User: The target is a DUF5655 domain-containing protein from the Terrabacteria group.

Target sequence: MERRDDELERFFARDPLMLPIYRVLEDRILEEIGADVLIRVQETQITFSDRRVFGCASLPIRRKRDWPRHCLMVTFGLAHRVDAPRIAVATEPYPNRWTHHVLVERPDEIDDELMAWMREAHAFALSKGGAGRPSA

Starting minibinder: MKKIKVSREEFKKEAKNLFIYDVLGDEADEAKENGKKKISFSFEYPGEIIKMEIEDGEYFIYRNE

Predicted complex (target, then binder):
């Protein structure tokens, strides 16, 4: 836990107020999706995986003019597009693979709706089978 | 846009930085099952258009000049 705390502090150094929000997300991921979800703090993103990556959290690097200055970006992948006001960006980089980005400004925005999407993304990732592919 | 041949490691790093990491699993599975010769990823991300390809086992990223 101490090593993870150092990694998180470095990751959030340029926007430290997002760290408490991230911790709410992480806690809900581990409690509601699975205690054995693998969490990796990388250069530009913190990934959540269960054999396959199903989502991530990040600080926005590129932003539209109307995005909040301080926000946590939560990302998840589904086989379909979610049409909801909270979806800031939805892209289809590959047929039937939709990447969604939600911008979170407050801890209470880590809510049941967002967690339902993360659970669906986790289930989708598992449904693609175990073709021996390592998580990226 | 310029088509630039890159290593597999560079391609994977770019895919992870663009939050399309779940597509890499699909690409690997599809290549094994169907013998696909070319797989393309193209989309608009805020502030830029992204295009990346795998063709005949080689990896390409398109960049603006």
């Amino acid at each position: 836990m101490e090593r993870r705390d150092d990694e998180l502090e470095r990751f959030f150094a340029r926007d430290p107020l997002m760290l408490p929000i991230y911790r709410v997300l992480e806690d809900r991921i581990l409690e509601e999706i699975g205690a054995d979800v693998l969490i990796r703090v990388q250069e530009t993103q913190i990934t959540f995986s269960d054999r396959r990556v199903f989502g991530c959290a990040s600080l926005p690097i590129r932003r539209k003019r109307d995005w909040p200055r301080h926000c946590l970006m939560v990302t998840f992948g589904l086989a379909h597009r979610v049409d909801a006001p909270r979806i800031a960006v939805a892209t289809e980089p590959y047929p039937n693979r939709w990447t969604h980005h939600v911008l979170v400004e407050r801890p209470d925005e880590i809510d049941d709706e967002l967690m339902a999407w993360m659970r669906e993304a986790h289930a989708f990732a598992l449904s693609k089978g175990g073709a021996g592919r390592p998580s990226a | 846009m310029k088509k630039i041949k890159v290593s597999r490691e560079e391609f994977k790093k770019e895919a992870k930085n663009l939050f399309i990491y779940d597509v890499l699993g699909d690409e690997a599975d599809e290549a094994k099952e169907n013998g696909k010769k070319k797989i393309s990823f193209s989309f608009e991300y805020p502030g830029e258009i992204i295009k990346m390809e795998i063709e005949d086992g080689e990896y390409f990223i398109y960049r603006n000049e």

The structures and outcomes discussed here are computed predictions, unverified by measurement.

How would you characterise the impact of the binder mutations Phe19→Leu and Ile39→Ala on the bound state?

Model: It is predicted to be destabilised. Phe19, on the binder's second helix, rests against target Gln45, Ser58, Met73 and His101, while Ile39, on its second strand, meets target Tyr94. The variant cannot be placed reliably. Both replacements are smaller, so lost hydrophobic packing is a plausible cause.

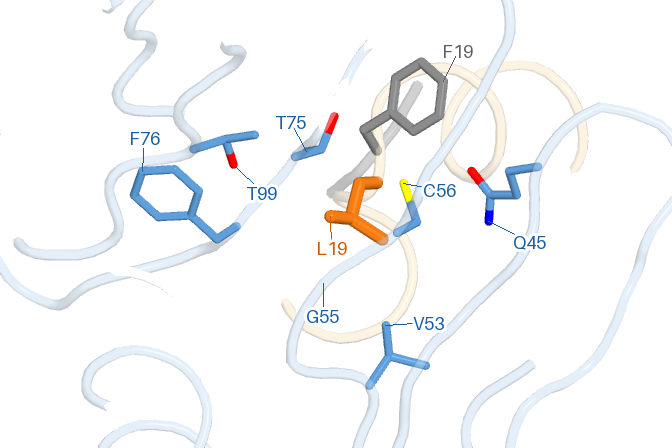
Phe19→Leu near target Gln45, Cys56 and Thr75, with the old side chain gray, the new one orange and target residues blue. These views use one predicted model apiece and draw its polar contacts as dashes; the text follows the consensus of the predictions, so the two can differ.

User: I need a binder at least as good as the running best. Does Asp22→Tyr with Glu44→Ser clear that bar?

Model: No, it is predicted to fall far short. Binder Asp22 and Glu44 only graze target Val53 and Thr91, respectively, yet the variant has no dependable binding mode. Such light contacts do not explain the drop.

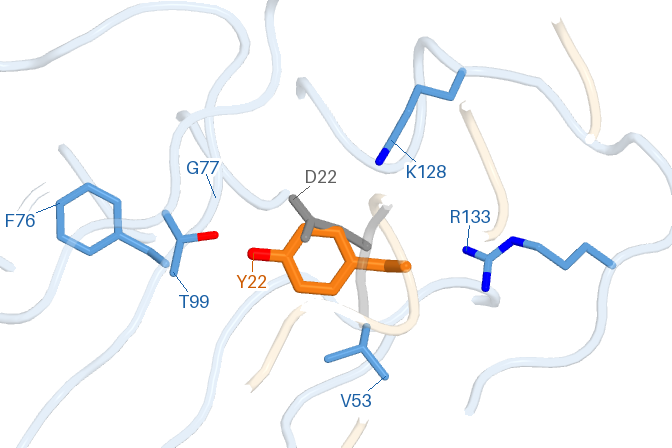
Asp22→Tyr overlaid on the earlier pose, near target Val53 and Lys128.

User: Is the design with Phe43→His and Pro46→Asp worse at binding than the running best?

Model: Yes, far worse in the prediction, with its placement uncertain. Binder Phe43 lies against target Thr91 and Pro93, and the binder's loop residue Pro46 against target Lys64, Trp67 and Val89. Polar replacements may suit these largely nonpolar contacts poorly, though either could be responsible.

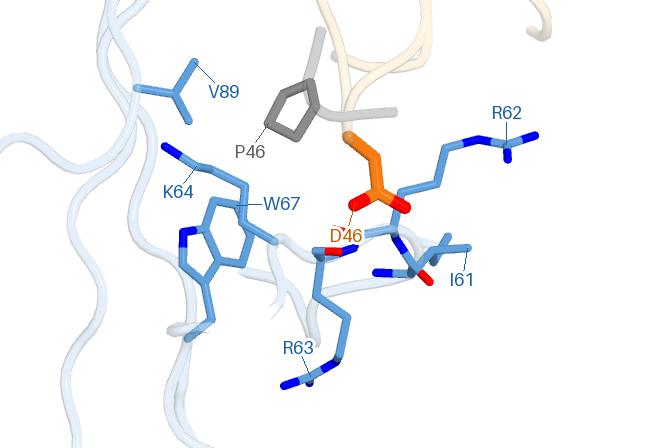
Pro46→Asp overlaid on the earlier pose, near target Lys64, Trp67 and Val89.

User: Do Gly25→Leu and Glu30→Asp improve affinity for the target?

Model: Yes, predicted affinity improves, making this the running best. Neither helix position had a steady target contact, and now only Leu25 brushes target Ser135. Elsewhere, binder Tyr21 gains packing and a hydrogen bond with target Ala136, and binder Asp22 a salt bridge to target Arg97. Leucine may steady the helix better than glycine, but neither mutation is tested alone.

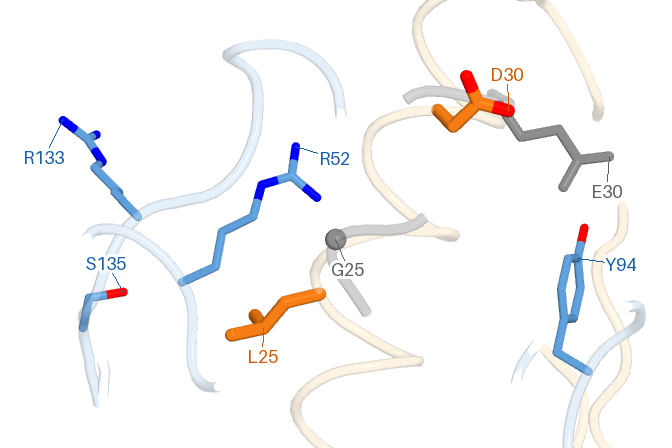
Gly25→Leu and Glu30→Asp, with target Arg52, Tyr94, Arg133 and Ser135.

User: What is your best estimate of whether adding Phe19→His and Phe43→Leu strengthens, weakens or preserves binding?

Model: It weakens binding greatly, by this estimate, and no clear docking emerges. Binder Phe19 now also reaches target Cys56 and Thr75, while Phe43 still covers target Thr91 and Pro93. Histidine may be too polar for the first patch, or leucine too small for the second.

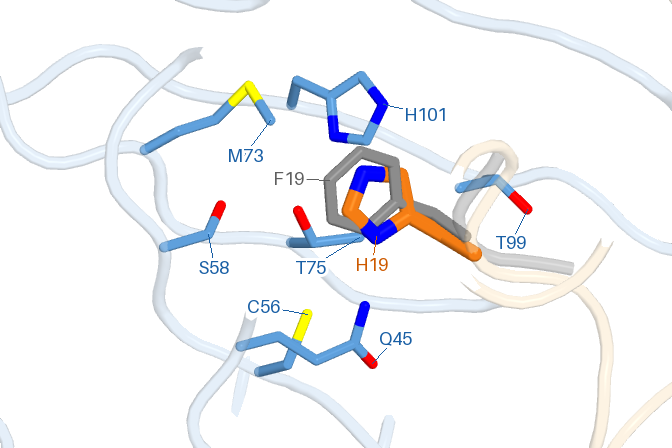
Phe19→His overlaid on the earlier pose, near target Cys56, Met73 and His101.

User: Is the design with Leu25→Met and Glu44→His a poorer binder than the running best?

Model: Yes, it is predicted to be much poorer, without a trustworthy pose. Binder Leu25 and Glu44 only skim target Ser135 and Thr91, so the contacts offer little explanation.

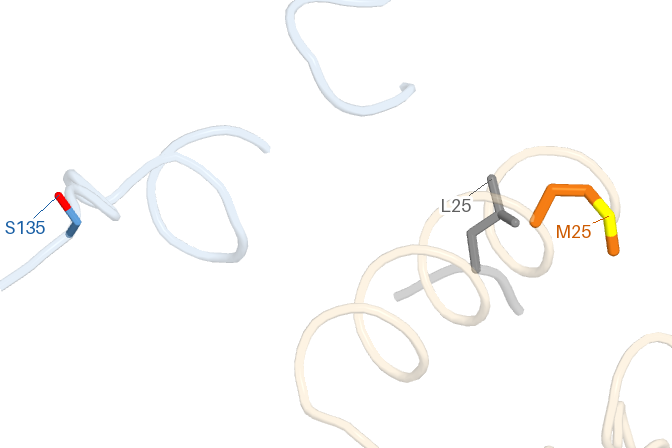
Leu25→Met beside target Ser135.

User: How do Asp29→Trp and Phe43→Leu affect the bound state?

Model: The modelled bound state is strongly destabilised, and its geometry is uncertain. Binder Asp29 has no steady partner, whereas Phe43 sits against target Thr91 and Pro93. Both designs containing Leu43 fare badly, suggesting that the ring matters, although neither isolates it.

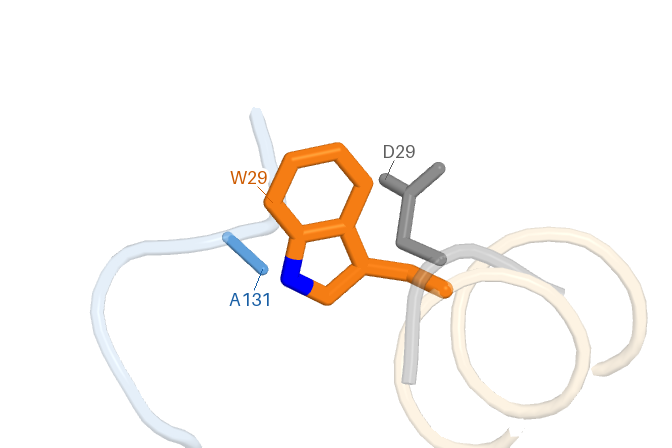
Asp29→Trp overlaid on the earlier pose, near target Ala131.

User: Does Pro46→Lys alone at least match the running best?

Model: No, it is predicted to fall far below it, with no reliable placement. Binder Pro46 nestles against target Lys64 and Val89. Lysine probably loosens the loop, and it may bring an unwelcome positive charge near target Arg62 and Lys64.

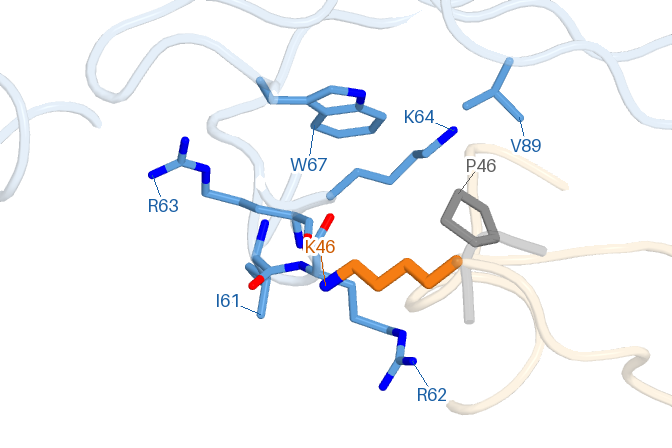
Pro46→Lys overlaid on the earlier pose, near target Arg62, Lys64 and Val89.

User: Is the design with Asp26→Glu and Glu48→Asp worse at binding?

Model: Yes, its computed binding is far worse. Binder Asp26 forms salt bridges with target Arg52 and Arg97, and Glu48, on the binder's third strand, pairs with target Arg62. The variant keeps both charges but finds no convincing pose, which suggests that side-chain length matters at one or both sites.

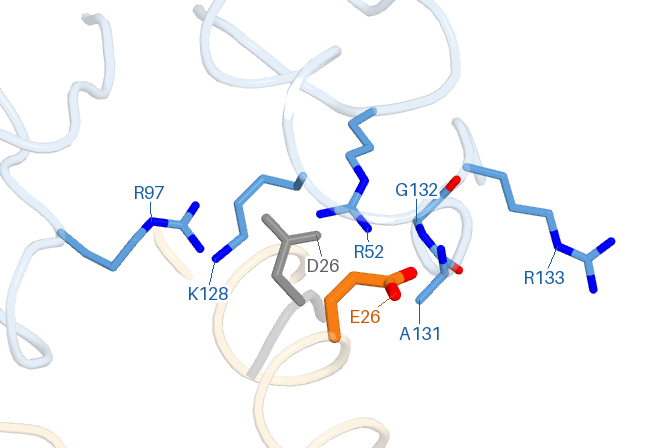
Asp26→Glu overlaid on the earlier pose, near target Arg52, Arg97 and Lys128.

User: Can you tell me whether Asp22→Gly with Glu48→Asp improves affinity?

Model: No, predicted affinity drops sharply, leaving the pose unresolved. Binder Asp22 touches target Val53 and pairs with target Arg97; glycine removes that side chain and may weaken the helix. The shorter binder Asp48 could also struggle to reach target Arg62.

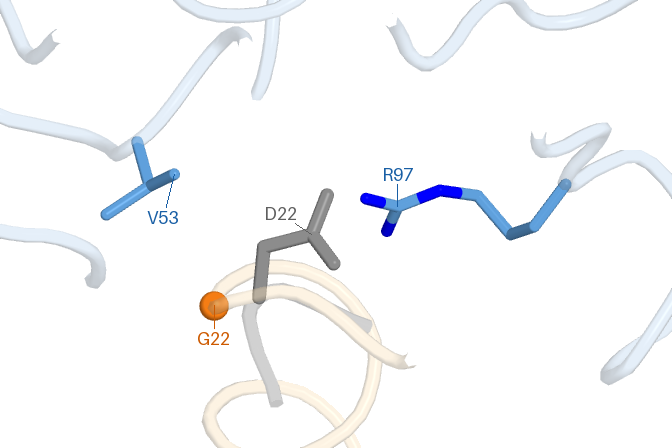
Asp22→Gly overlaid on the earlier pose, near target Val53 and Arg97.

User: Would you estimate that Tyr21→Arg strengthens, weakens or preserves binding?

Model: It weakens binding severely, by this estimate. Binder Tyr21 leans on target Ala136 and hydrogen-bonds to its backbone. The arginine design has no well-defined placement, perhaps because a flexible, charged chain cannot reproduce the ring's fit.

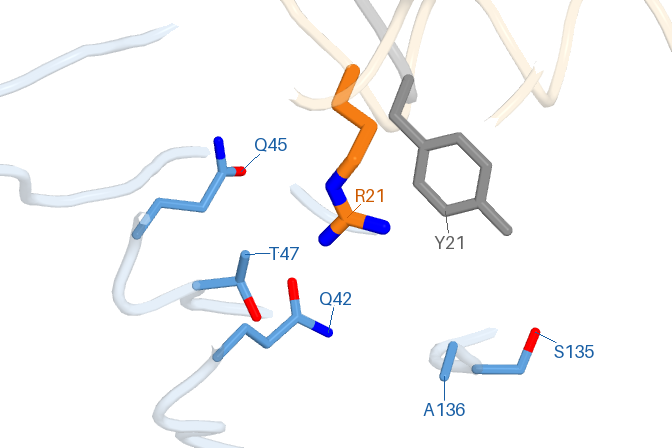
Tyr21→Arg overlaid on the earlier pose, near target Gln45, Ser135 and Ala136.

User: Do Lys36→Glu and Ile39→Met make a poorer binder than the running best?

Model: Yes, a far poorer one is predicted. Both original residues lightly touch target Tyr94. Binder Glu36 now presses against it and Met39 against target Pro93, but the pose shifts. Binder Lys16 and Tyr21 lose hydrogen bonds to target Gln45 and Ala136, and binder Phe19 leaves target His101. The local gains apparently do not offset the wider rearrangement.

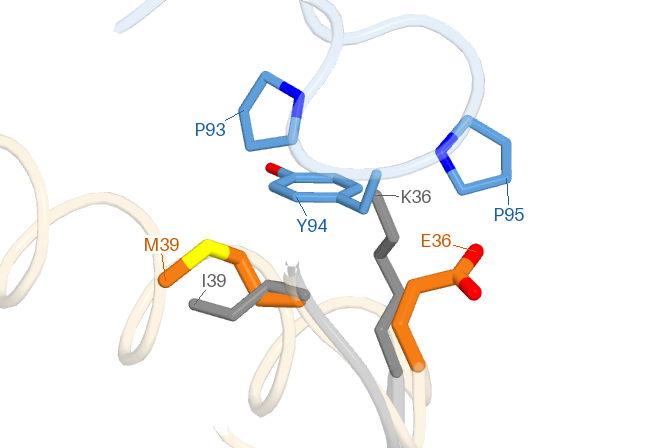
Lys36→Glu and Ile39→Met near target Pro93 and Tyr94, with the old binder overlaid on the new pose.

User: What is the impact of Phe43→Tyr on the bound state?

Model: It is predicted to be destabilised. Binder Tyr43 keeps the contact with target Thr91, trades target Pro93 for Val89 and hydrogen-bonds to target His101, in a different pose. Accommodating the hydroxyl may cost more than the new bond returns.

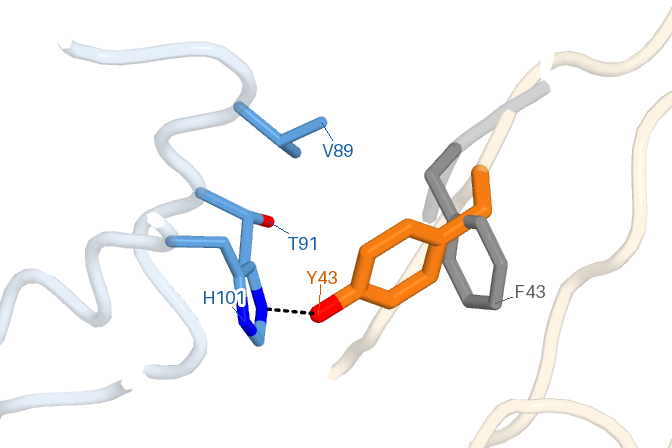
Phe43→Tyr near target Val89, Thr91 and His101, with the old binder overlaid on the new pose.

User: Does Ser40→Ile clear the bar set by the running best?

Model: Yes, it is predicted to surpass it and is carried forward. Binder Ser40 grazes target Pro93 and Tyr94, and Ile40 only the latter. The pose shifts: binder Lys16 loses its bond to target Gln45 and settles against target Arg62 despite their like charges, binder Arg8 nears target Arg133, and binder Phe19 leaves target Met73 and His101. These contacts do not explain the gain, though isoleucine may stabilise the strand.

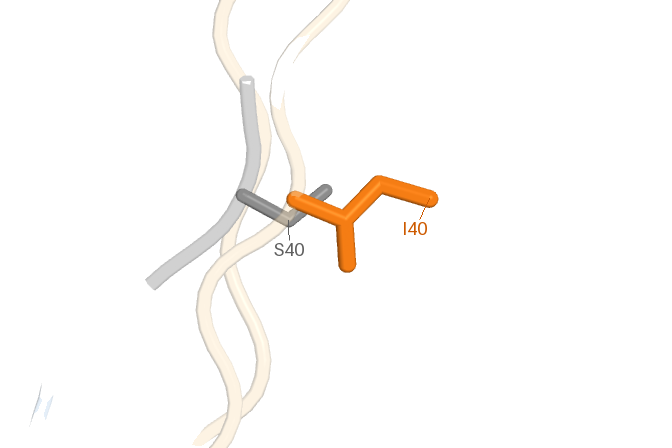
Ser40→Ile, with no target residue close enough to be drawn.

User: Is the design adding Leu18→Asp and Asp29→Asn worse at binding than that running best?

Model: No, it is predicted to be better, and both mutations are kept. Binder Asp18 retains leucine's contact with target Gln45 and adds a hydrogen bond to target Thr44. Binder Asn29 only brushes target Arg133, where Asp29 had come to form a salt bridge, while binder Asp26 gains packing against target Arg97. The new hydrogen bond may help, but its contribution is not isolated.

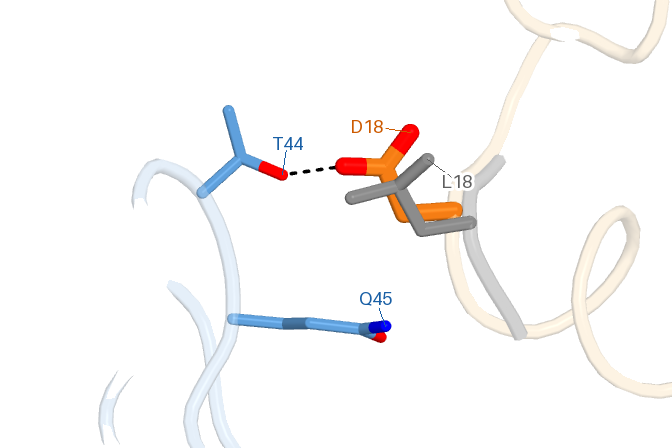
Leu18→Asp beside target Thr44 and Gln45.

User: Do Asp26→Leu and Ser42→Asp improve affinity?

Model: No, expected affinity drops steeply, and no credible pose remains. Binder Asp26 pairs with target Arg52 and Arg97 and hydrogen-bonds to the backbone of target Arg133, none of which a leucine side chain can do. Binder Ser42 skims target Glu92 and Pro93, so aspartate there might add charge repulsion.

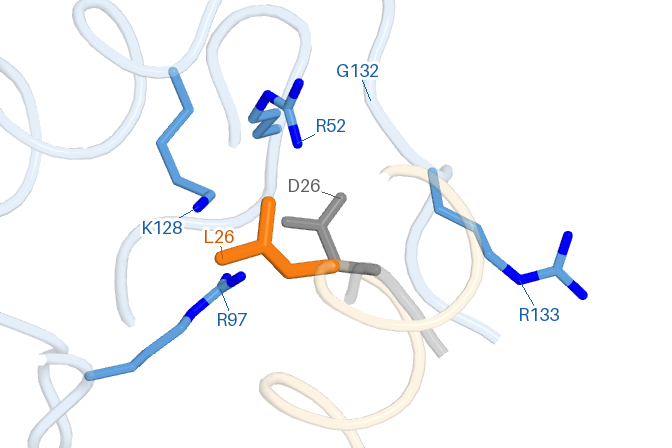
Asp26→Leu overlaid on the earlier pose, near target Arg52, Arg97 and Arg133.

User: Which design is best overall?

Model: The one carrying Leu18→Asp, Gly25→Leu, Asp29→Asn, Glu30→Asp and Ser40→Ile. It is predicted to bind far better than the start, with a confidently modelled interface.

Its sequence: MKKIKVSREEFKKEAKNDFIYDVLLDEANDAKENGKKKIIFSFEYPGEIIKMEIEDGEYFIYRNE

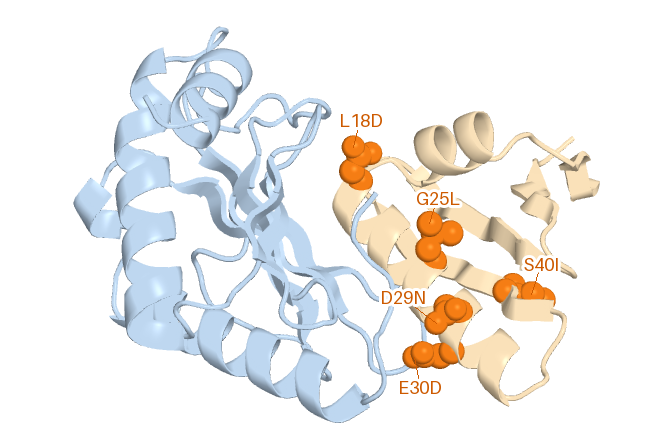
The final complex, with the target pale blue, the binder pale orange and side chains that differ from the start as orange spheres.

User: What does this target want from a binder?

Model: The predictions favor a hydrophobic centre, with binder Phe19 against the target's sheet around Phe54, Cys56 and Thr75. Binder Ile20, Ile39, Phe41 and Phe43 cover target Pro93 and Tyr94, while binder Tyr45 and Pro46 meet target Val89.

They also favor an acidic helix face. Binder Asp26, Glu27 and Asp30 engage the target's basic cluster of Arg52, Arg97 and Lys128, and binder Asp18 and Asp22 hydrogen-bond to target Thr44 and Gln45. Binder Leu25 and Ile40 may support the fold.

The clearest things to avoid in the binder are arginine at 21, lysine at 46 and, less severely, tyrosine at 43. Replacing Phe19 or Asp26, or shortening Glu48, also looks unfavorable, though that evidence comes only from paired mutations.